# Reading a minibinder interface, one side chain at a time

The surface this binder covers is a short stretch of helix and the loop that follows it, where a tryptophan and several leucines sit among glutamates. It belongs to a putative RNA 2'-phosphotransferase from Aeromonas veronii.

The target sequence, possibly one domain of the protein: MVDEKDFEKVSRVVSHALRHEPWLYELELGEQGWVTVDDLIKVLHRENSKWSDITTDTLVDMITASDKKRHEICDGKIRALYGTFCTEKTA

The starting minibinder, 63 residues long: PSPAFDRFARIAYRWLRLNPISDEEAGIVFEKMLPKGKKHGLSEREVRLMLDMVLERIRRENQ

Modelled complex:
């Protein structure tokens, strides 16, 4: 069960997977960095067994709760926002 | 080439076409990719070849 205190940990993995090292998570980035939310959820389930309950709604809550907009979800797809891409090249 | 090689090449290509890197950065990326490639059965030579091929493809596409 993921709760709000885990959101920062989940957010770090999401950013690492979408911006910094998608190859580490075997993610194939699509057009303009979009991946399906389903594919990202599969990554998160593999990364931590207690994250098996993560859904699209969980990710929306995580993004909404963040003071800083790092990700966006649109039409069942998610990506990291471009503005942080150039400053966090190495994790 | 093995299925693992092809999959890693596709993943690297899709990332690097969006995230251009310098020659110096390519060395860093190679070192970071190497443990993951080995976990999936790629030799060090195969990881180097995969990365070189991907970067060359991107250079050609950007002309």
């Amino acid at each position: 069960m993921v709760d709000e205190k885990d959101f920062e940990k989940v957010s770090r993995v999401v950013s690492h997977a979408l911006r910094h090292e998608p190859w580490l998570y075997e993610l194939e980035l699509g057009e303009q960095g979009w991946v399906t939310v389903d594919d990202l959820i599969k990554v998160l389930h593999r990364e931590n067994s207690k994250w098996s309950d993560i859904t699209t709604d969980t990710l929306v809550d995580m993004i909404t709760a963040s003071d800083k907009k790092r990700h966006e979800i649109c039409d069942g797809k998610i990506r990291a926002l471009y503005g942080t891409f150039c400053t966090e090249k190495t994790a | 080439p093995s299925p693992a090689f092809d999959r890693f090449a596709r993943i690297a290509y899709r990332w690097l076409r969006l995230n251009p890197i310098s020659d110096e950065e390519a060395g860093i990326v190679f070192e970071k990719m190497l443990p993951k490639g080995k976990k999936h059965g790629l030799s060090e030579r195969e990881v180097r070849l995969m990365l070189d091929m991907v970067l060359e493809r991107i250079r050609r596409e950007n002309q």

The binder lays its first two helices against the target, mainly between target residues Arg19 and Gly33. All structures and binding outcomes here are computed predictions, not measurements. Each design is compared with the best so far, called the working design.

## 1. Met33Ser

For Met33Ser, the predicted effect on binding is unfavorable. Met33, on the binder's second helix, rests against target Trp23, and the serine variant has no reliable placement on the target. Serine is probably too short and polar to cover the ring. Methionine stays.

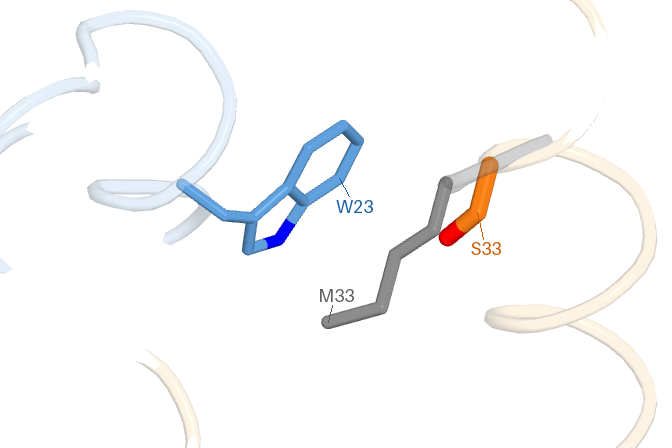
Met33Ser near target Trp23, overlaid on the earlier pose, with the old side chain gray, the new one orange and the target blue. Throughout, dashed lines are the polar contacts of just the one model drawn; only those that persist from model to model count as bonds in the text.

## 2. Pro20Glu/Lys32Phe

Against the working design, Pro20Glu/Lys32Phe is predicted to make a poorer binder. Binder Pro20 lies in a loop with no steady target contact, while Lys32, on the second helix, forms a salt bridge with target Glu21 and touches Trp23. Removing a positive charge and adding a negative one may suit this acidic surface badly, but the variant's position is uncertain and neither substitution is tested alone. Both are dropped.

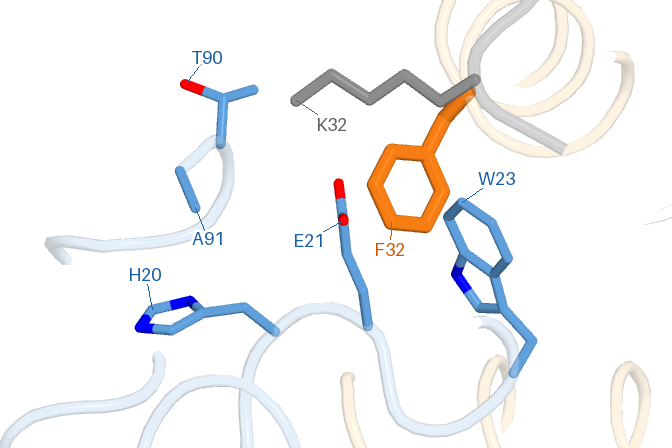
Lys32Phe overlaid on the earlier pose, near target His20, Glu21 and Trp23.

## 3. Arg14Glu

Arg14Glu is a probable impairment in the model. Arg14, on the binder's first helix, lies against target Glu28 and Leu29. No dependable arrangement emerges with glutamate, which plausibly repels Glu28. The working design keeps arginine.

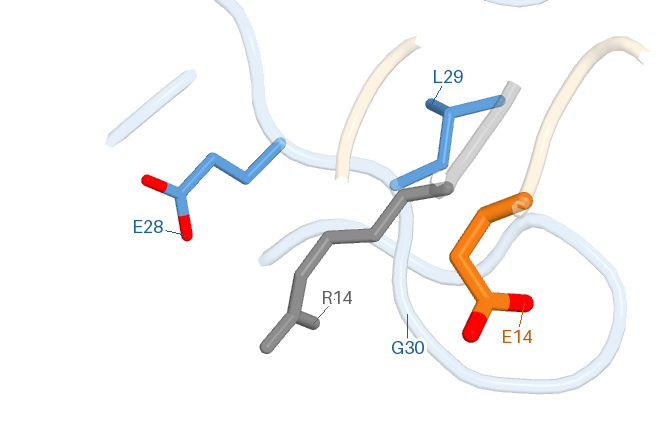
Arg14Glu beside target Glu28, Leu29 and Gly30.

## 4. Trp15Phe

Carrying Trp15Phe, the binder is predicted to bind far better. On the first helix, Trp15 hydrogen-bonds to the backbone of target Arg19 and contacts His20, Pro22, Trp23 and Leu29. Phenylalanine gives up the bond but packs against all five, while binder Lys32 shifts its packing from target Trp23 to Glu21. The smaller ring may fit more comfortably among its present neighbors. This becomes the working design.

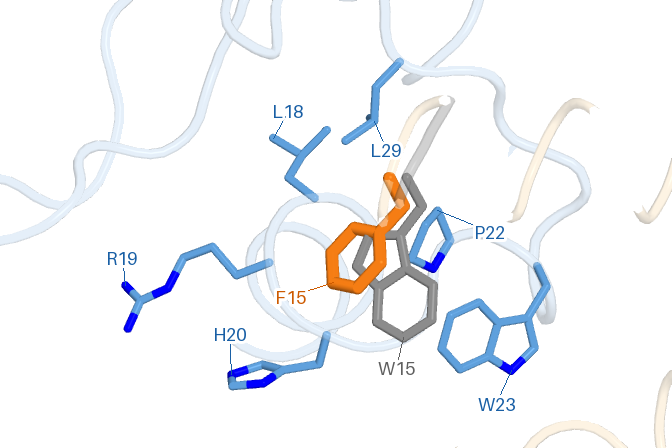
Trp15Phe among target Arg19, His20, Pro22, Trp23 and Leu29.

## 5. Phe15Tyr

The Phe15Tyr variant gets a computed verdict of roughly equivalent binding. Tyrosine keeps the same packing partners and adds hydrogen bonds to the backbone of target Arg19 and His20. Those bonds may only repay the cost of taking the hydroxyl out of water. Phenylalanine stays.

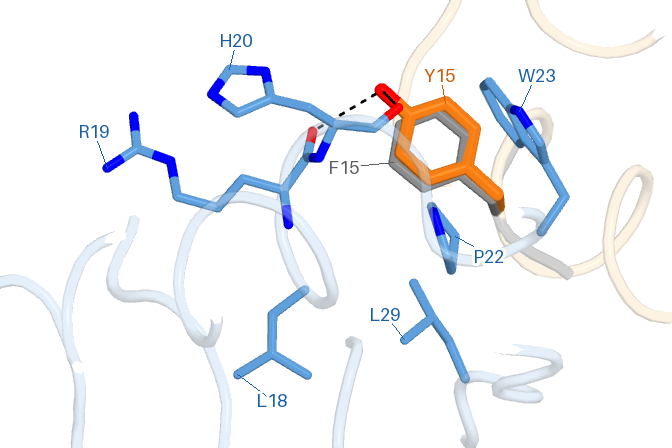
Phe15Tyr with target Arg19, His20, Pro22, Trp23 and Leu29.

## 6. Ile11Tyr

For Ile11Tyr, the binding prediction is strongly unfavorable. From the first helix, Ile11 touches target Pro22, Trp23, Glu26, Leu27 and Glu28, spanning the junction of helix and loop. The tyrosine variant cannot be placed with confidence, suggesting that its large ring does not fit there. Isoleucine is retained.

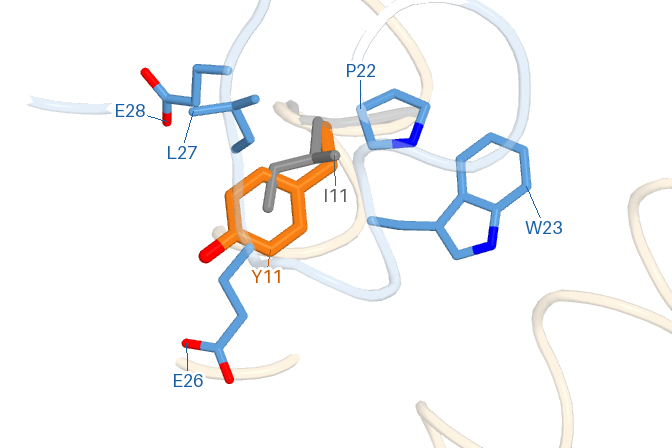
Ile11Tyr with target Pro22, Trp23, Glu26, Leu27 and Glu28.

## 7. Val29Ser

Compared with the working design, Val29Ser is predicted to give a much poorer binder. Val29, on the second helix, sits against target Trp23, whereas serine only grazes it. The likely cost is lost hydrophobic cover for the ring, though serine might also loosen the binder's own packing. Valine stays.

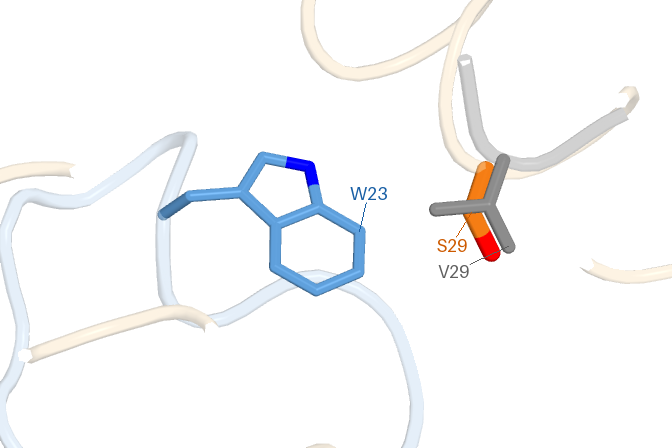
Val29Ser beside target Trp23.

## 8. Leu18Asn

Leu18Asn is expected to impair binding. Leu18, at the end of the binder's first helix, leans on target Gln32, while asparagine finds no lasting partner. Binder Ile21, Glu25 and Val29 pick up target Phe85, and binder Phe8 loses Trp23. The new contacts apparently do not make up for the old ones, and leucine is kept.

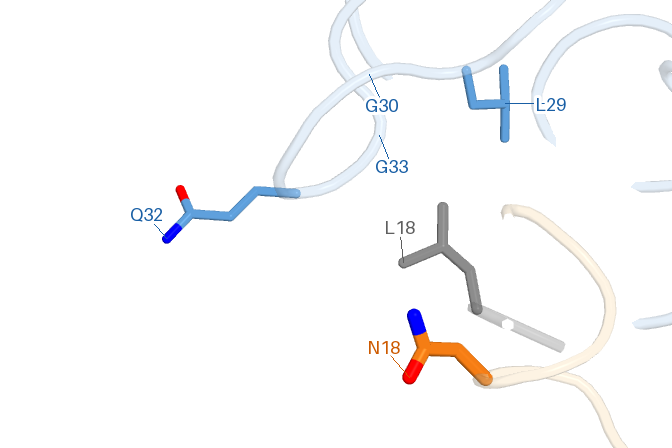
Leu18Asn near target Leu29, Gly30, Gln32 and Gly33.

## 9. Leu18Arg/His40Lys

With Leu18Arg/His40Lys, modelled binding is worse than the working design's. Arg18 keeps leucine's contact with target Gln32, hydrogen-bonds to its backbone and reaches Gly33, but comes close to the like-charged target Arg79. On the second helix, Lys40 replaces histidine's packing against target Glu26 with a salt bridge.

Elsewhere the binder gains contacts with target Gly83 and Phe85, while its Lys36 loses a hydrogen bond to the backbone of target Leu24. That loss or the repulsion could outweigh the gains. Neither substitution is kept.

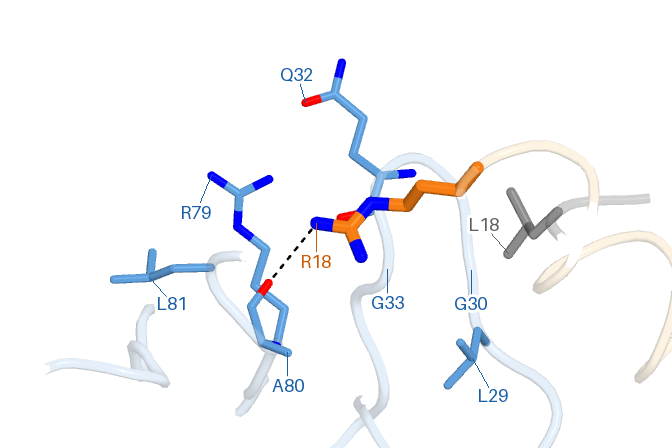
Leu18Arg near target Gln32, Gly33 and Arg79.

## 10. Arg7Met

For the Arg7Met variant, the computed verdict is an improved binder. Arg7, on the first helix, both packs against target Glu26 and forms a salt bridge with it. Methionine keeps only the packing, and binder His40 stops packing against that glutamate. These contacts do not explain the gain. Met7 joins Phe15 in the working design.

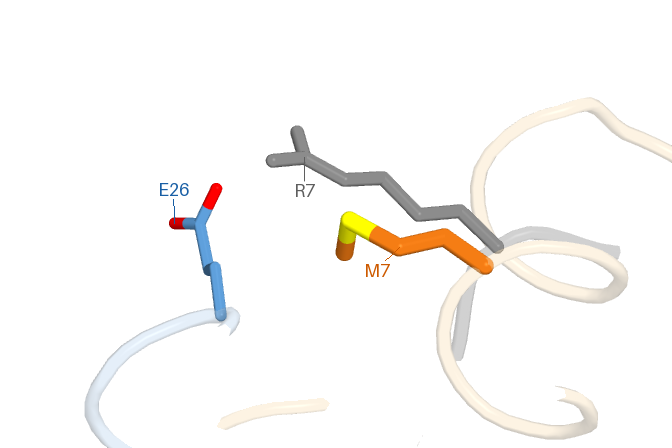
Arg7Met beside target Glu26.

## 11. Lys32Tyr

The prediction for Lys32Tyr is strongly unfavorable. Binder Lys32 lies against target Glu21, and with tyrosine the model finds no convincing complex. A flexible, positive side chain probably suits this acidic neighbor better than a ring, which also fits the earlier design containing Lys32Phe. Lysine stays.

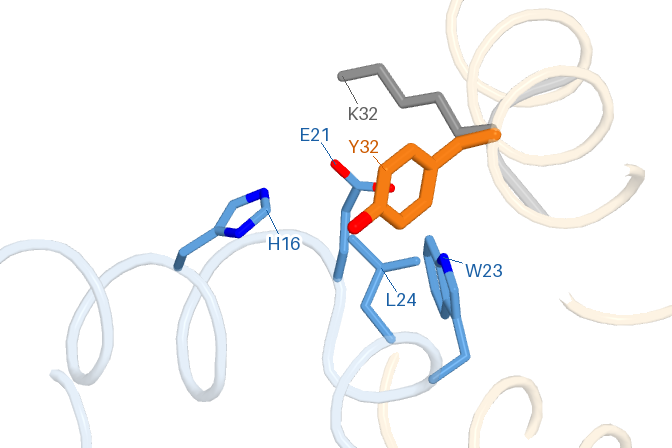
Lys32Tyr overlaid on the earlier pose, near target Glu21, Trp23 and Leu24.

## 12. Phe15Trp/Leu18Ser

Against the working design, Phe15Trp/Leu18Ser is predicted to leave a far poorer binder. Binder Phe15 occupies the site around target Pro22 and Trp23, and Leu18 touches target Gln32 and Tyr82. The variant's contacts cannot be trusted. Losing leucine may hurt, as it seems to with Leu18Asn, but the larger ring could contribute too. The pair is set aside.

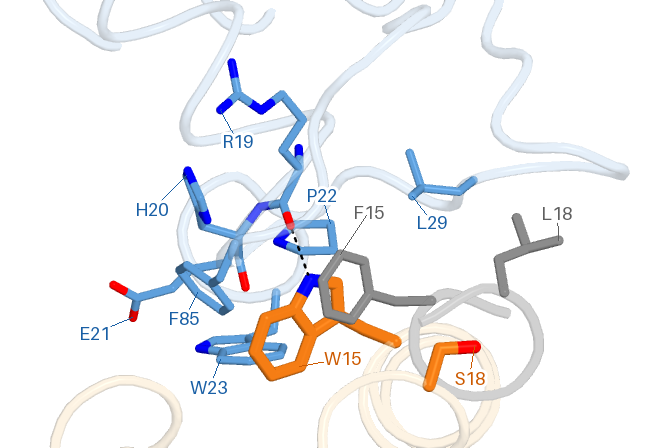
Phe15Trp/Leu18Ser with target Arg19, Pro22, Trp23, Leu29 and Phe85.

## 13. Met7Lys/His40Tyr

Met7Lys/His40Tyr comes out as a predicted impairment. Lys7 trades methionine's packing for a salt bridge with target Glu26. Tyr40 loses histidine's hydrogen bond to Glu26, resting against it and bonding to the backbone of target Trp23 instead.

Other contacts form with target Leu29 and Trp23, but binder Val29, Lys32 and Lys36 stop packing against target Trp23, Glu21 and Glu26, respectively. So much reshuffling points to no single cause. Met7 and His40 remain.

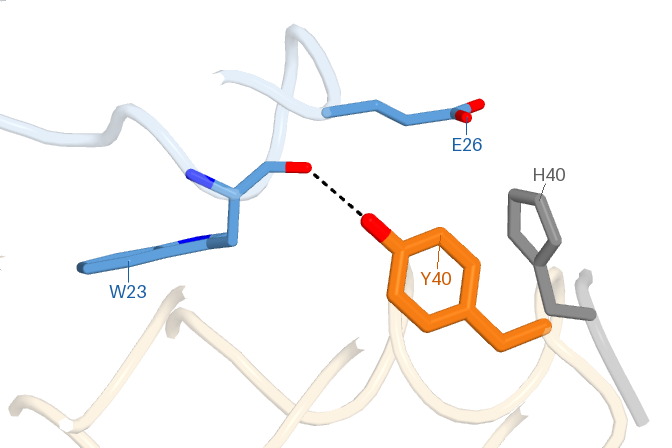
His40Tyr beside target Trp23 and Glu26.

## 14. Arg10His/Met33Ile

Carrying Arg10His/Met33Ile, the binder is expected to bind far worse. Arg10, on the first helix, lies along target Glu28 and pairs with its charge, while binder Met33 covers target Trp23. The variant has no well-defined binding position. Histidine is shorter than arginine and mostly neutral, and branched isoleucine lacks methionine's reach, so either could be responsible. Both are dropped.

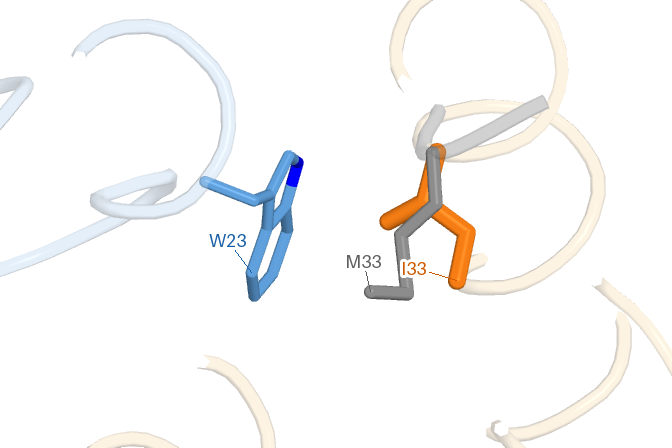
Met33Ile overlaid on the earlier pose, beside target Trp23.

## 15. Asn19Asp

The modelled verdict on Asn19Asp is an impaired binder. Asn19, in the loop after the binder's first helix, only brushes target Tyr82, and aspartate holds no steady contact. The contacts explain little, although extra negative charge may be unwelcome near an acidic surface. Asparagine stays.

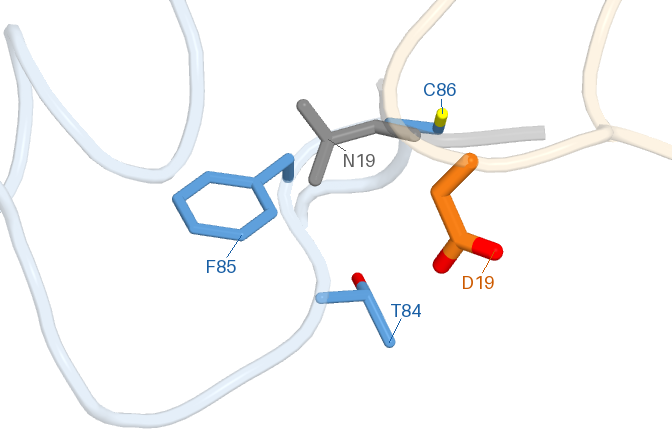
Asn19Asp near target Thr84, Phe85 and Cys86, with the old binder overlaid on the new pose.

## 16. Phe8Leu/Phe15Trp

For Phe8Leu/Phe15Trp, the binding prediction is favorable. On the first helix, Phe8 presses against target Trp23, which leucine only skims. Trp15 regains the hydrogen bond to the backbone of target Arg19 and contacts His20, Pro22 and Trp23, but lacks phenylalanine's packing against Arg19 and Leu29. Target Trp23 also gains a backbone hydrogen bond with binder Lys32 and packing from Lys36, while losing Val29.

A smaller residue at binder position 8 may make room for a larger one at 15, though Phe8Leu is never tested alone. Both substitutions are carried forward.

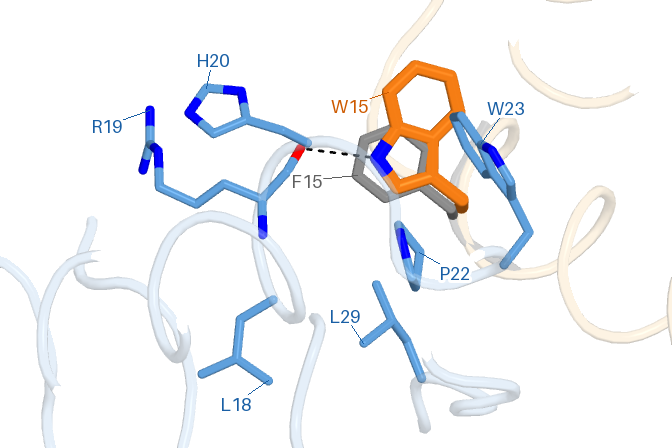
Phe15Trp among target Arg19, His20, Pro22, Trp23 and Leu29.

## What this target wants from a binder

Design 16 ranks best overall, with predicted binding far better than the start's. Because position 15 has returned to tryptophan, it differs from the start only by Arg7Met/Phe8Leu.

Its sequence: PSPAFDMLARIAYRWLRLNPISDEEAGIVFEKMLPKGKKHGLSEREVRLMLDMVLERIRRENQ

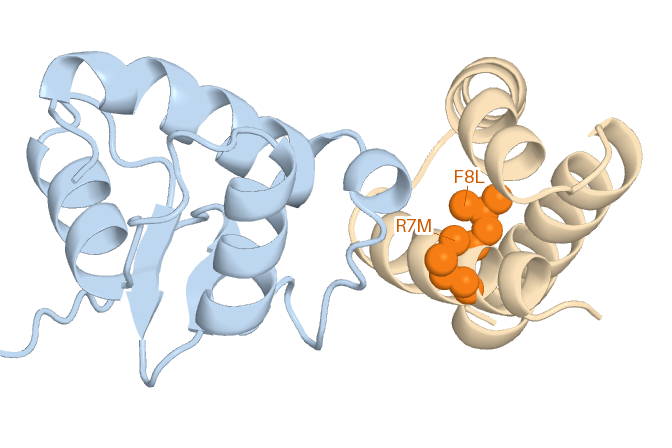
The final complex, with the target pale blue, the binder pale orange and the side chains that differ from the start as orange spheres.

The predictions favor a hydrophobic center around target Pro22 and Trp23, built from binder Ile11, Met33 and an aromatic ring at 15. The preferred ring appears to depend on context: phenylalanine or tyrosine alongside Phe8, while tryptophan does well alongside Leu8. Leucine is favored at binder position 18 and methionine at 7. Valine is preferred to serine at 29, although its Trp23 contact is absent from the final design.

Around that center, the favored design meets the target's glutamates with positive or polar side chains. Binder Arg10 and Arg14 pair with target Glu28, Arg17 with Glu31, and Lys36 and His40 with Glu26. Binder position 32 does best as lysine.

The predictions argue against bulky rings at binder positions 11 and 32, small polar residues at 18, 29 and 33, and acids at 14 and 19. They also give little reason to chase extra salt bridges or hydrogen bonds at the expense of a good fit.